The target is an Hpt domain-containing protein from Shewanella indica: MREQLLHELLNANEADLISLKSALKDGDEDKTKSIAHKIKGAAKIISATSIVKHCEQLEQAETLEEASVYLVTLSNSLEHLAGDIRSYLSSKKKEQMDFAI

The starting binder is a nanobody of 119 residues: QVKLEESGGGLVQAGRSLRLSCAASEHTSDILLLGWFRQAPGKERESVAVIDLRRGSTSYADSVKGRFTISRDNAKKTLYLQMNSLKPEDTAVYYCAALYLDSPYGNSWGQGTQVTVSS

Modelled complex:
Amino acid sequence: MREQLLHELLNANEADLISLKSALKDGDEDKTKSIAHKIKGAAKIISATSIVKHCEQLEQAETLEEASVYLVTLSNSLEHLAGDIRSYLSSKKKEQMDFAI
Amino acid sequence: QVKLEESGGGLVQAGRSLRLSCAASEHTSDILLLGWFRQAPGKERESVAVIDLRRGSTSYADSVKGRFTISRDNAKKTLYLQMNSLKPEDTAVYYCAALYLDSPYGNSWGQGTQVTVSS
Repeated sequence: MREQLLHELLNANEADLISLKSALKDGDEDKTKSIAHKIKGAAKIISATSIVKHCEQLEQAETLEEASVYLVTLSNSLEHLAGDIRSYLSSKKKEQMDFAI
Repeated sequence: QVKLEESGGGLVQAGRSLRLSCAASEHTSDILLLGWFRQAPGKERESVAVIDLRRGSTSYADSVKGRFTISRDNAKKTLYLQMNSLKPEDTAVYYCAALYLDSPYGNSWGQGTQVTVSS
């Protein structure tokens, strides 16, 4: 997988999570589900199955209260994914520096 | 960011009750959601109960509806979970969590408190 894709994913997930929280705050169920669908699509590309599951739960939520539960779970999963991606990118940067000796 | 500290866990017989507390130190007014989560050994962390601080509405996992009650004392900055009719299946580490509006991440989590329900 190219490092550029991972950097783009980090940025997109961050922006989408901010938008998702705002949509929930505003009570906008359609926008909440639309953003969850977008995050799900990107998560499938990298086989982040836990995030796909949480996005599906959010999309299937019948009420804002139910969506709130899944938003917290999704937010936690995205934070962990971001940490994993950043760790991977950091290790690749170290390998490149080691080769430059 | 708020510091969260859970208390009130312990060993209890099935059918009995426990009340968990989550003390918040200092926090901003931008918390969107406040709630209780639990993680049993070998399982994913799952939501138990959530309160939407702006609407005052609550949501519960199906497995705890009618048995658990989330509440908040705004003056004491404390979140509670009243757990009645406890079952062995409720055995887990319980965490309180705060979800912030103005951060992409930045959920605050406590260290957790163990609840063990014996048969």

The site is a largely helical face of the target. Lys21 and Lys25 lie along one side, near Glu14, Leu17 and Ile18, while the stretch from Glu65 to Ala82 mixes acidic, polar and hydrophobic side chains. Both chains are numbered sequentially, so nanobody positions follow no antibody convention. Every structure and outcome here is computed, with no experimental measurement behind it. Each variant mutates the reference, meaning the best design so far, and is compared with it.

We begin with Tyr105Phe in the binder's CDR3, where the tyrosine lies against target Glu14, Leu17, Leu78, Glu79 and Ala82. Predicted affinity is about the same, and the reference stays. Phenylalanine touches the same five residues, so the hydroxyl seems dispensable.

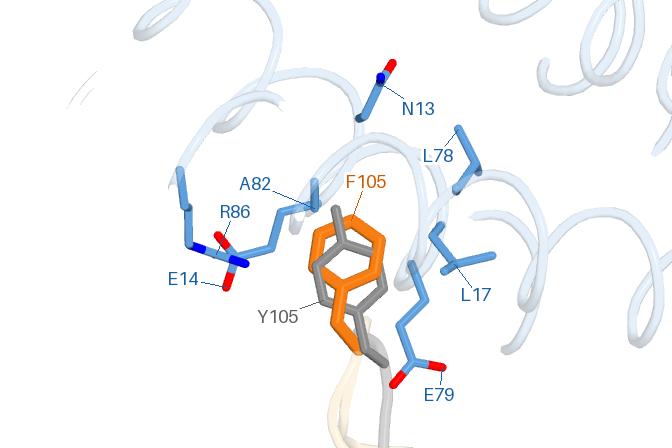
Tyr105Phe beside target Glu14, Leu17, Leu78, Glu79 and Ala82, with the old side chain gray, the new one orange and target residues blue. Dashes in these pictures mark polar contacts in a single prediction; the text counts only contacts that most of the models share.

In Val50Ala + Pro104Asn, the CDR2 valine starts against target Val69, and the CDR3 proline against target Glu14 and Ile18. The pair lowers predicted affinity and leaves no reliable bound structure. Less hydrophobic contact or a floppier loop could be responsible, but the two mutations cannot be separated.

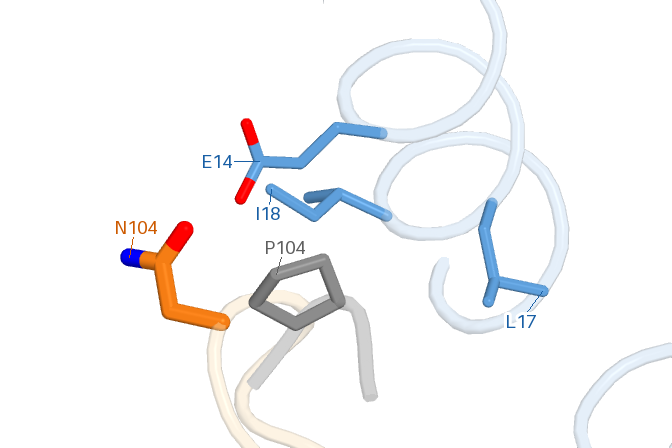
Pro104Asn near target Glu14, Leu17 and Ile18, with the variant overlaid on the earlier pose.

Ser59Ala + Tyr105Leu changes a CDR2 serine touching target Glu65, along with the tyrosine beside target Leu17 and Leu78. Predicted affinity hardly moves, so neither is kept. Ala59 still meets Glu65, whereas Leu105 makes no consistent contact. The ring may matter less than its many neighbours suggest, or a new contact between binder Val50 and target Ser68 may compensate.

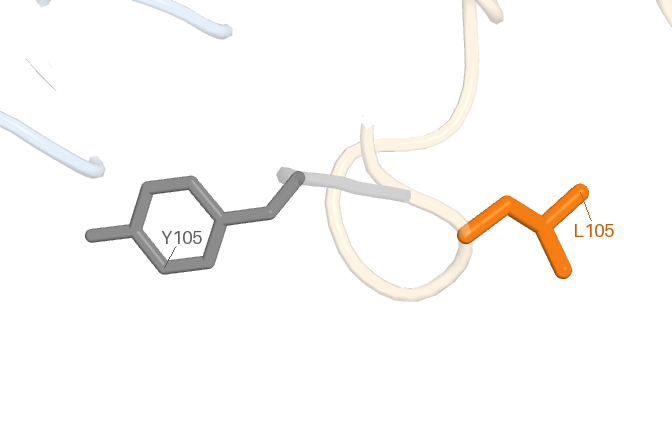
Tyr105Leu, with the old binder overlaid on the new pose and no target residue near enough to draw.

Next is Arg55Glu + Ser57Pro in CDR2. The arginine hydrogen-bonds to the backbone of target Lys25, and the serine rests against target Glu65. Predicted affinity is lower, with the binder's placement uncertain. Glutamate cannot donate arginine's hydrogen bond, and proline may distort the loop; either could hurt.

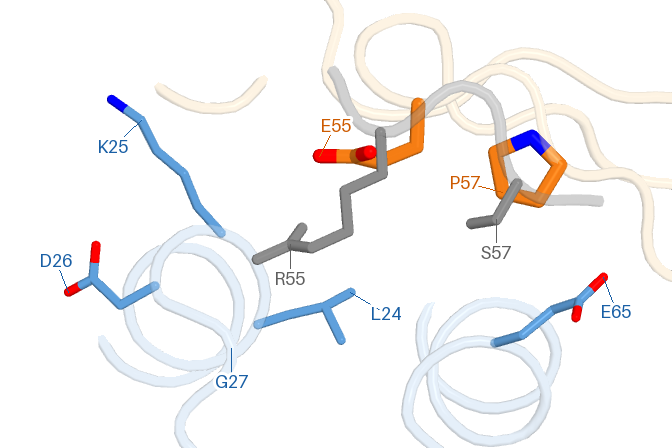
Arg55Glu + Ser57Pro with target Leu24, Lys25, Asp26, Gly27 and Glu65.

Leu99Gln + Gly106Ile alters two CDR3 positions. The leucine contacts target Lys21, Leu71 and Val72, while the glycine only grazes target Glu79. Predicted affinity is higher, and this variant becomes the reference. Gln99 hydrogen-bonds to Lys21 and target Ser75 while still touching Val72, and Ile106 only brushes the surface. Binder Ser47 gains a backbone hydrogen bond to target Thr73, though binder Asn107 loses its bond to Ser75. An amide plausibly suits this partly polar spot, but the credit belongs to the pair.

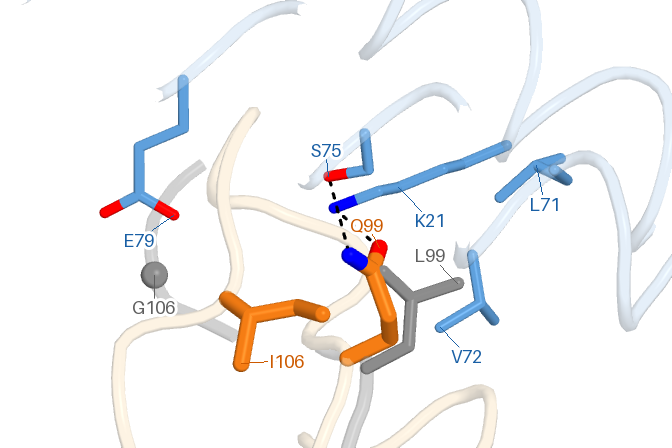
Leu99Gln + Gly106Ile among target Lys21, Leu71, Val72, Ser75 and Glu79.

Ser57Asp + Leu101Gly replaces the serine beside target Glu65 and a CDR3 leucine lying against target Lys21 and Lys25. Predicted affinity is much lower, and no convincing complex emerges. Aspartate may repel Glu65, while glycine removes a side chain that probably covers the lysines' hydrocarbon stems.

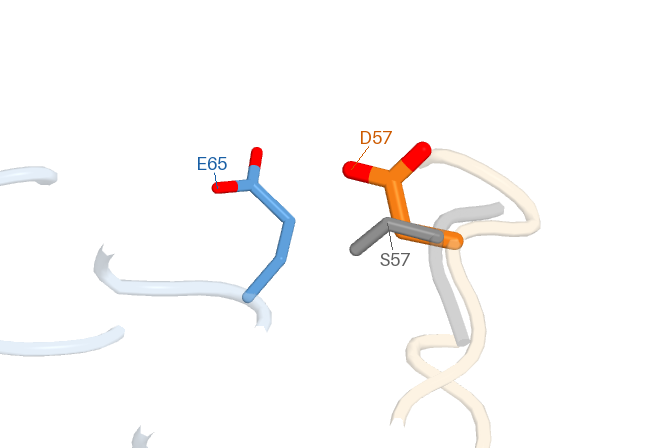
Ser57Asp near target Glu65, with the variant superimposed on the earlier pose.

Leu101Trp + Tyr105Asn changes that same leucine and the tyrosine touching target Glu14, Leu17, Leu78 and Glu79. The result is a far lower predicted affinity, without a dependable pose. Tryptophan may be too bulky beside the lysines, or asparagine too polar beside the target's leucines.

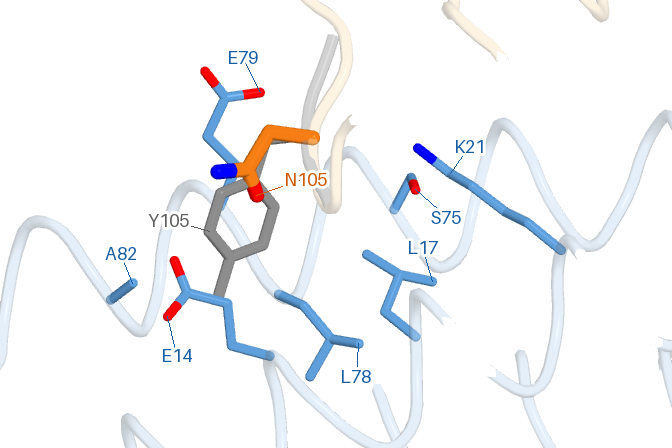
Tyr105Asn with target Glu14, Leu17, Lys21, Leu78 and Glu79 among the surrounding residues.

Ser59Asn is tried alone. In the current reference, this serine hydrogen-bonds to the backbone of target Glu65, Glu66 and Val69. Predicted affinity comes out lower. Asparagine keeps only the Glu65 bond, and the link from binder Ser47 to target Thr73 disappears. Since alanine was tolerated in an earlier background and pairing, the trouble may be size as much as lost bonds.

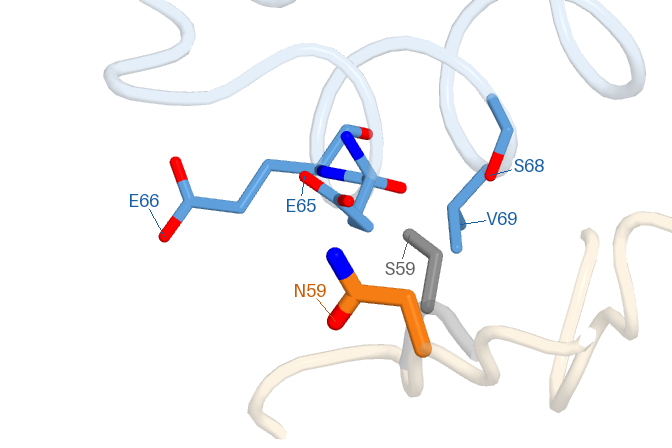
Ser59Asn beside target Glu65, Glu66, Ser68 and Val69.

Leu32Phe changes a CDR1 residue that rests against target Lys21 and Lys25. Predicted affinity is higher, making this the new reference. Phenylalanine meets the same lysines, and framework Trp109 gains contact with target Asn76, although two contacts elsewhere are lost. A flat ring probably covers the lysine stems better and may also interact favorably with their positive charges.

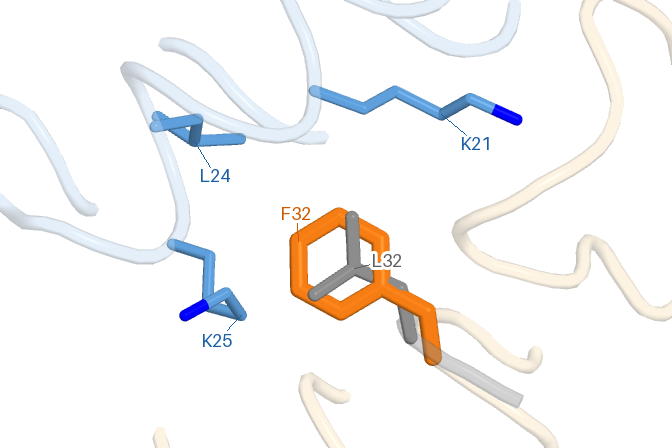
Leu32Phe beside target Lys21, Leu24 and Lys25.

Tyr100Lys + Ser103Thr involves two CDR3 residues whose backbones hydrogen-bond to target Lys21. Here predicted affinity is far lower. Both bonds survive, so they do not explain the drop. A new positive charge near Lys21 could be unfavorable, or the tyrosine may help shape the loop.

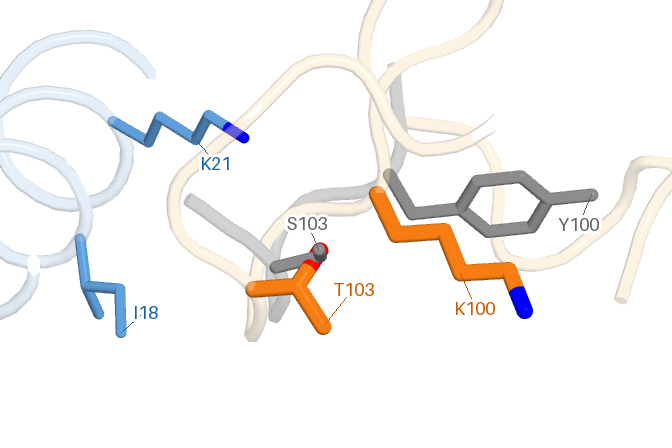
Tyr100Lys + Ser103Thr near target Ile18 and Lys21.

Ser103Thr by itself changes just one of those partners of target Lys21. Predicted affinity is essentially unchanged, and the reference stands. Threonine keeps the backbone bond, which points to Tyr100Lys as the source of the preceding loss.

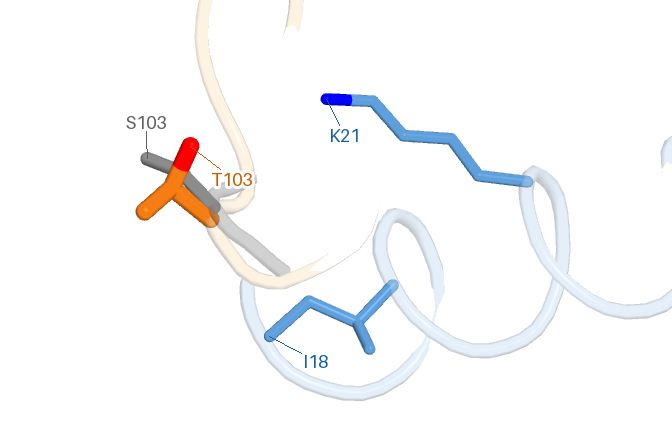
Ser103Thr near target Ile18 and Lys21.

Ser103Thr + Asn107Asp combines that change beside target Lys21 with one at a CDR3 asparagine that now has no stable target contact. Predicted affinity is higher, and both mutations enter the reference. Thr103 keeps its bond, and Asp107 makes no lasting contact either. Because threonine alone was neutral, the aspartate seems to supply the gain, at least alongside Thr103. The contacts do not show why, though longer-range attraction to the target's lysines is possible.

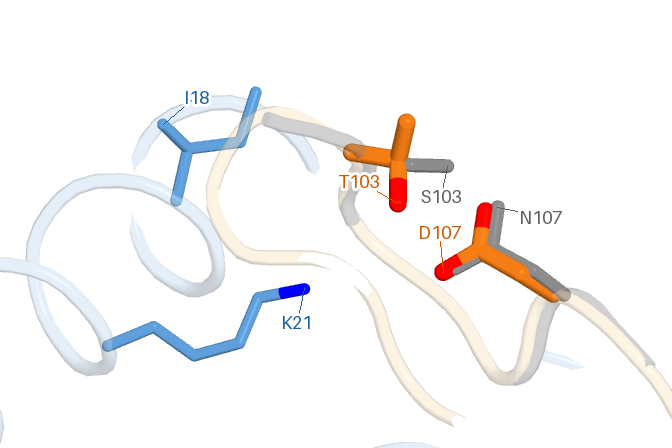
Ser103Thr + Asn107Asp, shown with target Ile18 and Lys21.

Leu33Asn + Leu101Tyr replaces a CDR1 leucine touching target Val72 and the leucine against target Lys21 and Lys25. Predicted affinity is much lower, and the binding geometry is unresolved. Asparagine is a poor partner for valine, and tyrosine may crowd the lysines, but their shares are unknown.

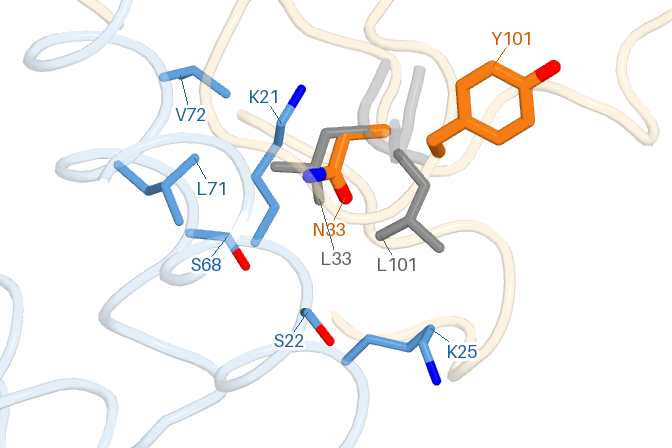
Leu33Asn + Leu101Tyr near target Lys21, Lys25 and Val72, with the variant overlaid on the earlier pose.

Arg55Asp + Ser57Gln returns to the arginine bonded to the backbone of target Lys25 and the serine beside target Glu65. A far lower predicted affinity follows, again with no trustworthy pose. Aspartate would forfeit the bond and put negative charge near target Asp26, though glutamine could also contribute.

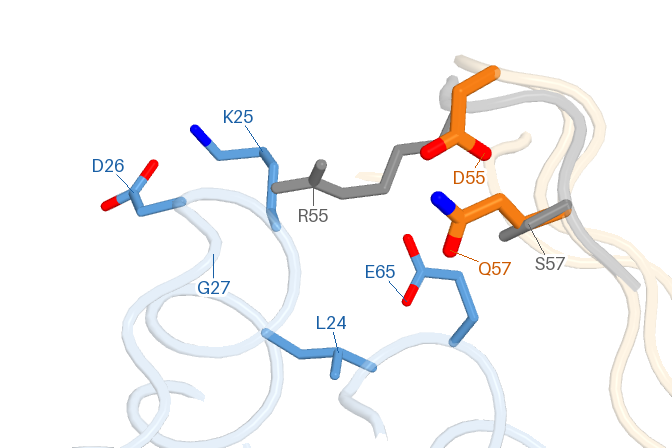
Arg55Asp + Ser57Gln near target Lys25, Asp26 and Glu65, with the variant superimposed on the earlier pose.

Ser57Asn changes only the serine beside target Glu65. Predicted affinity stays about level, so it is not adopted. Asparagine preserves the contact. This tolerance of a neutral amide hints that losing binder Arg55 was the larger problem in the preceding pair.

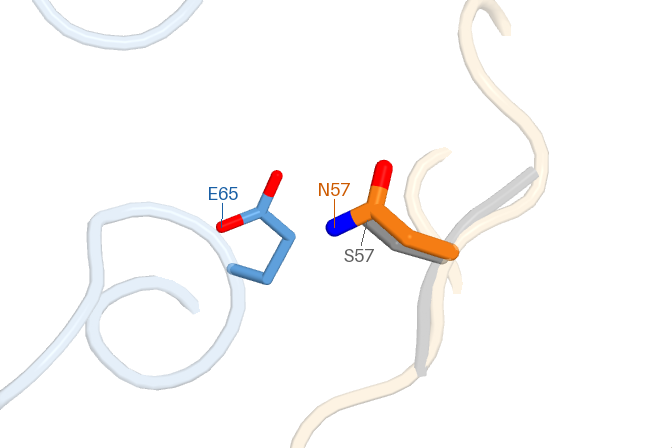
Ser57Asn beside target Glu65.

Arg55Ser + Tyr100Asp replaces the arginine bonded to target Lys25 and the tyrosine whose backbone binds target Lys21. Predicted affinity is far lower. Asp100 keeps its backbone bond, but Ser55 touches target Glu65 instead of Lys25, and binder Phe32 loses both lysines, suggesting a shifted pose. Either mutation could be responsible. With both charges faring badly at position 100, loss of the ring is a more consistent explanation there than repulsion alone.

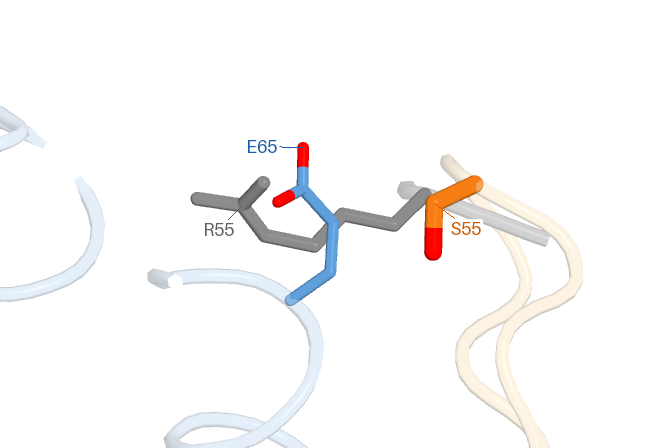
Arg55Ser near target Glu65, with the old binder overlaid on the new pose.

The best design overall carries Leu32Phe + Leu99Gln + Ser103Thr + Gly106Ile + Asn107Asp. Its interface is confidently modelled, and its predicted affinity is far higher than that of the starting binder. Its sequence is: QVKLEESGGGLVQAGRSLRLSCAASEHTSDIFLLGWFRQAPGKERESVAVIDLRRGSTSYADSVKGRFTISRDNAKKTLYLQMNSLKPEDTAVYYCAAQYLDTPYIDSWGQGTQVTVSS

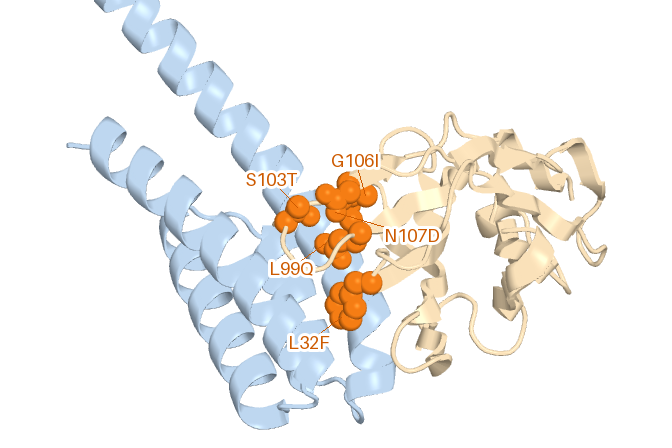
The final complex, with the target pale blue, the binder pale orange and side chains that differ from the start as orange spheres.

The predictions favor a binder that wraps target Lys21 and Lys25, with phenylalanine at binder position 32, leucine at 101, arginine at 55 reaching the Lys25 backbone, and the backbones of 100 and 103 bonding to Lys21. They favor Gln99 toward target Ser75, together with Ile106, and aspartate at 107 despite its lack of direct contact. Hydrophobic binder residues at 33 and 50 cover target Val72 and Val69, while a small serine at 59 fits against the backbone around target Glu65. There is some latitude at binder positions 57 (serine or asparagine), 103 (serine or threonine) and 105 (tyrosine, phenylalanine or perhaps leucine). The predictions argue against enlarging Ser59, putting a charge in place of Tyr100, or replacing Arg55 or Leu101, although the evidence for those last two comes entirely from paired mutations.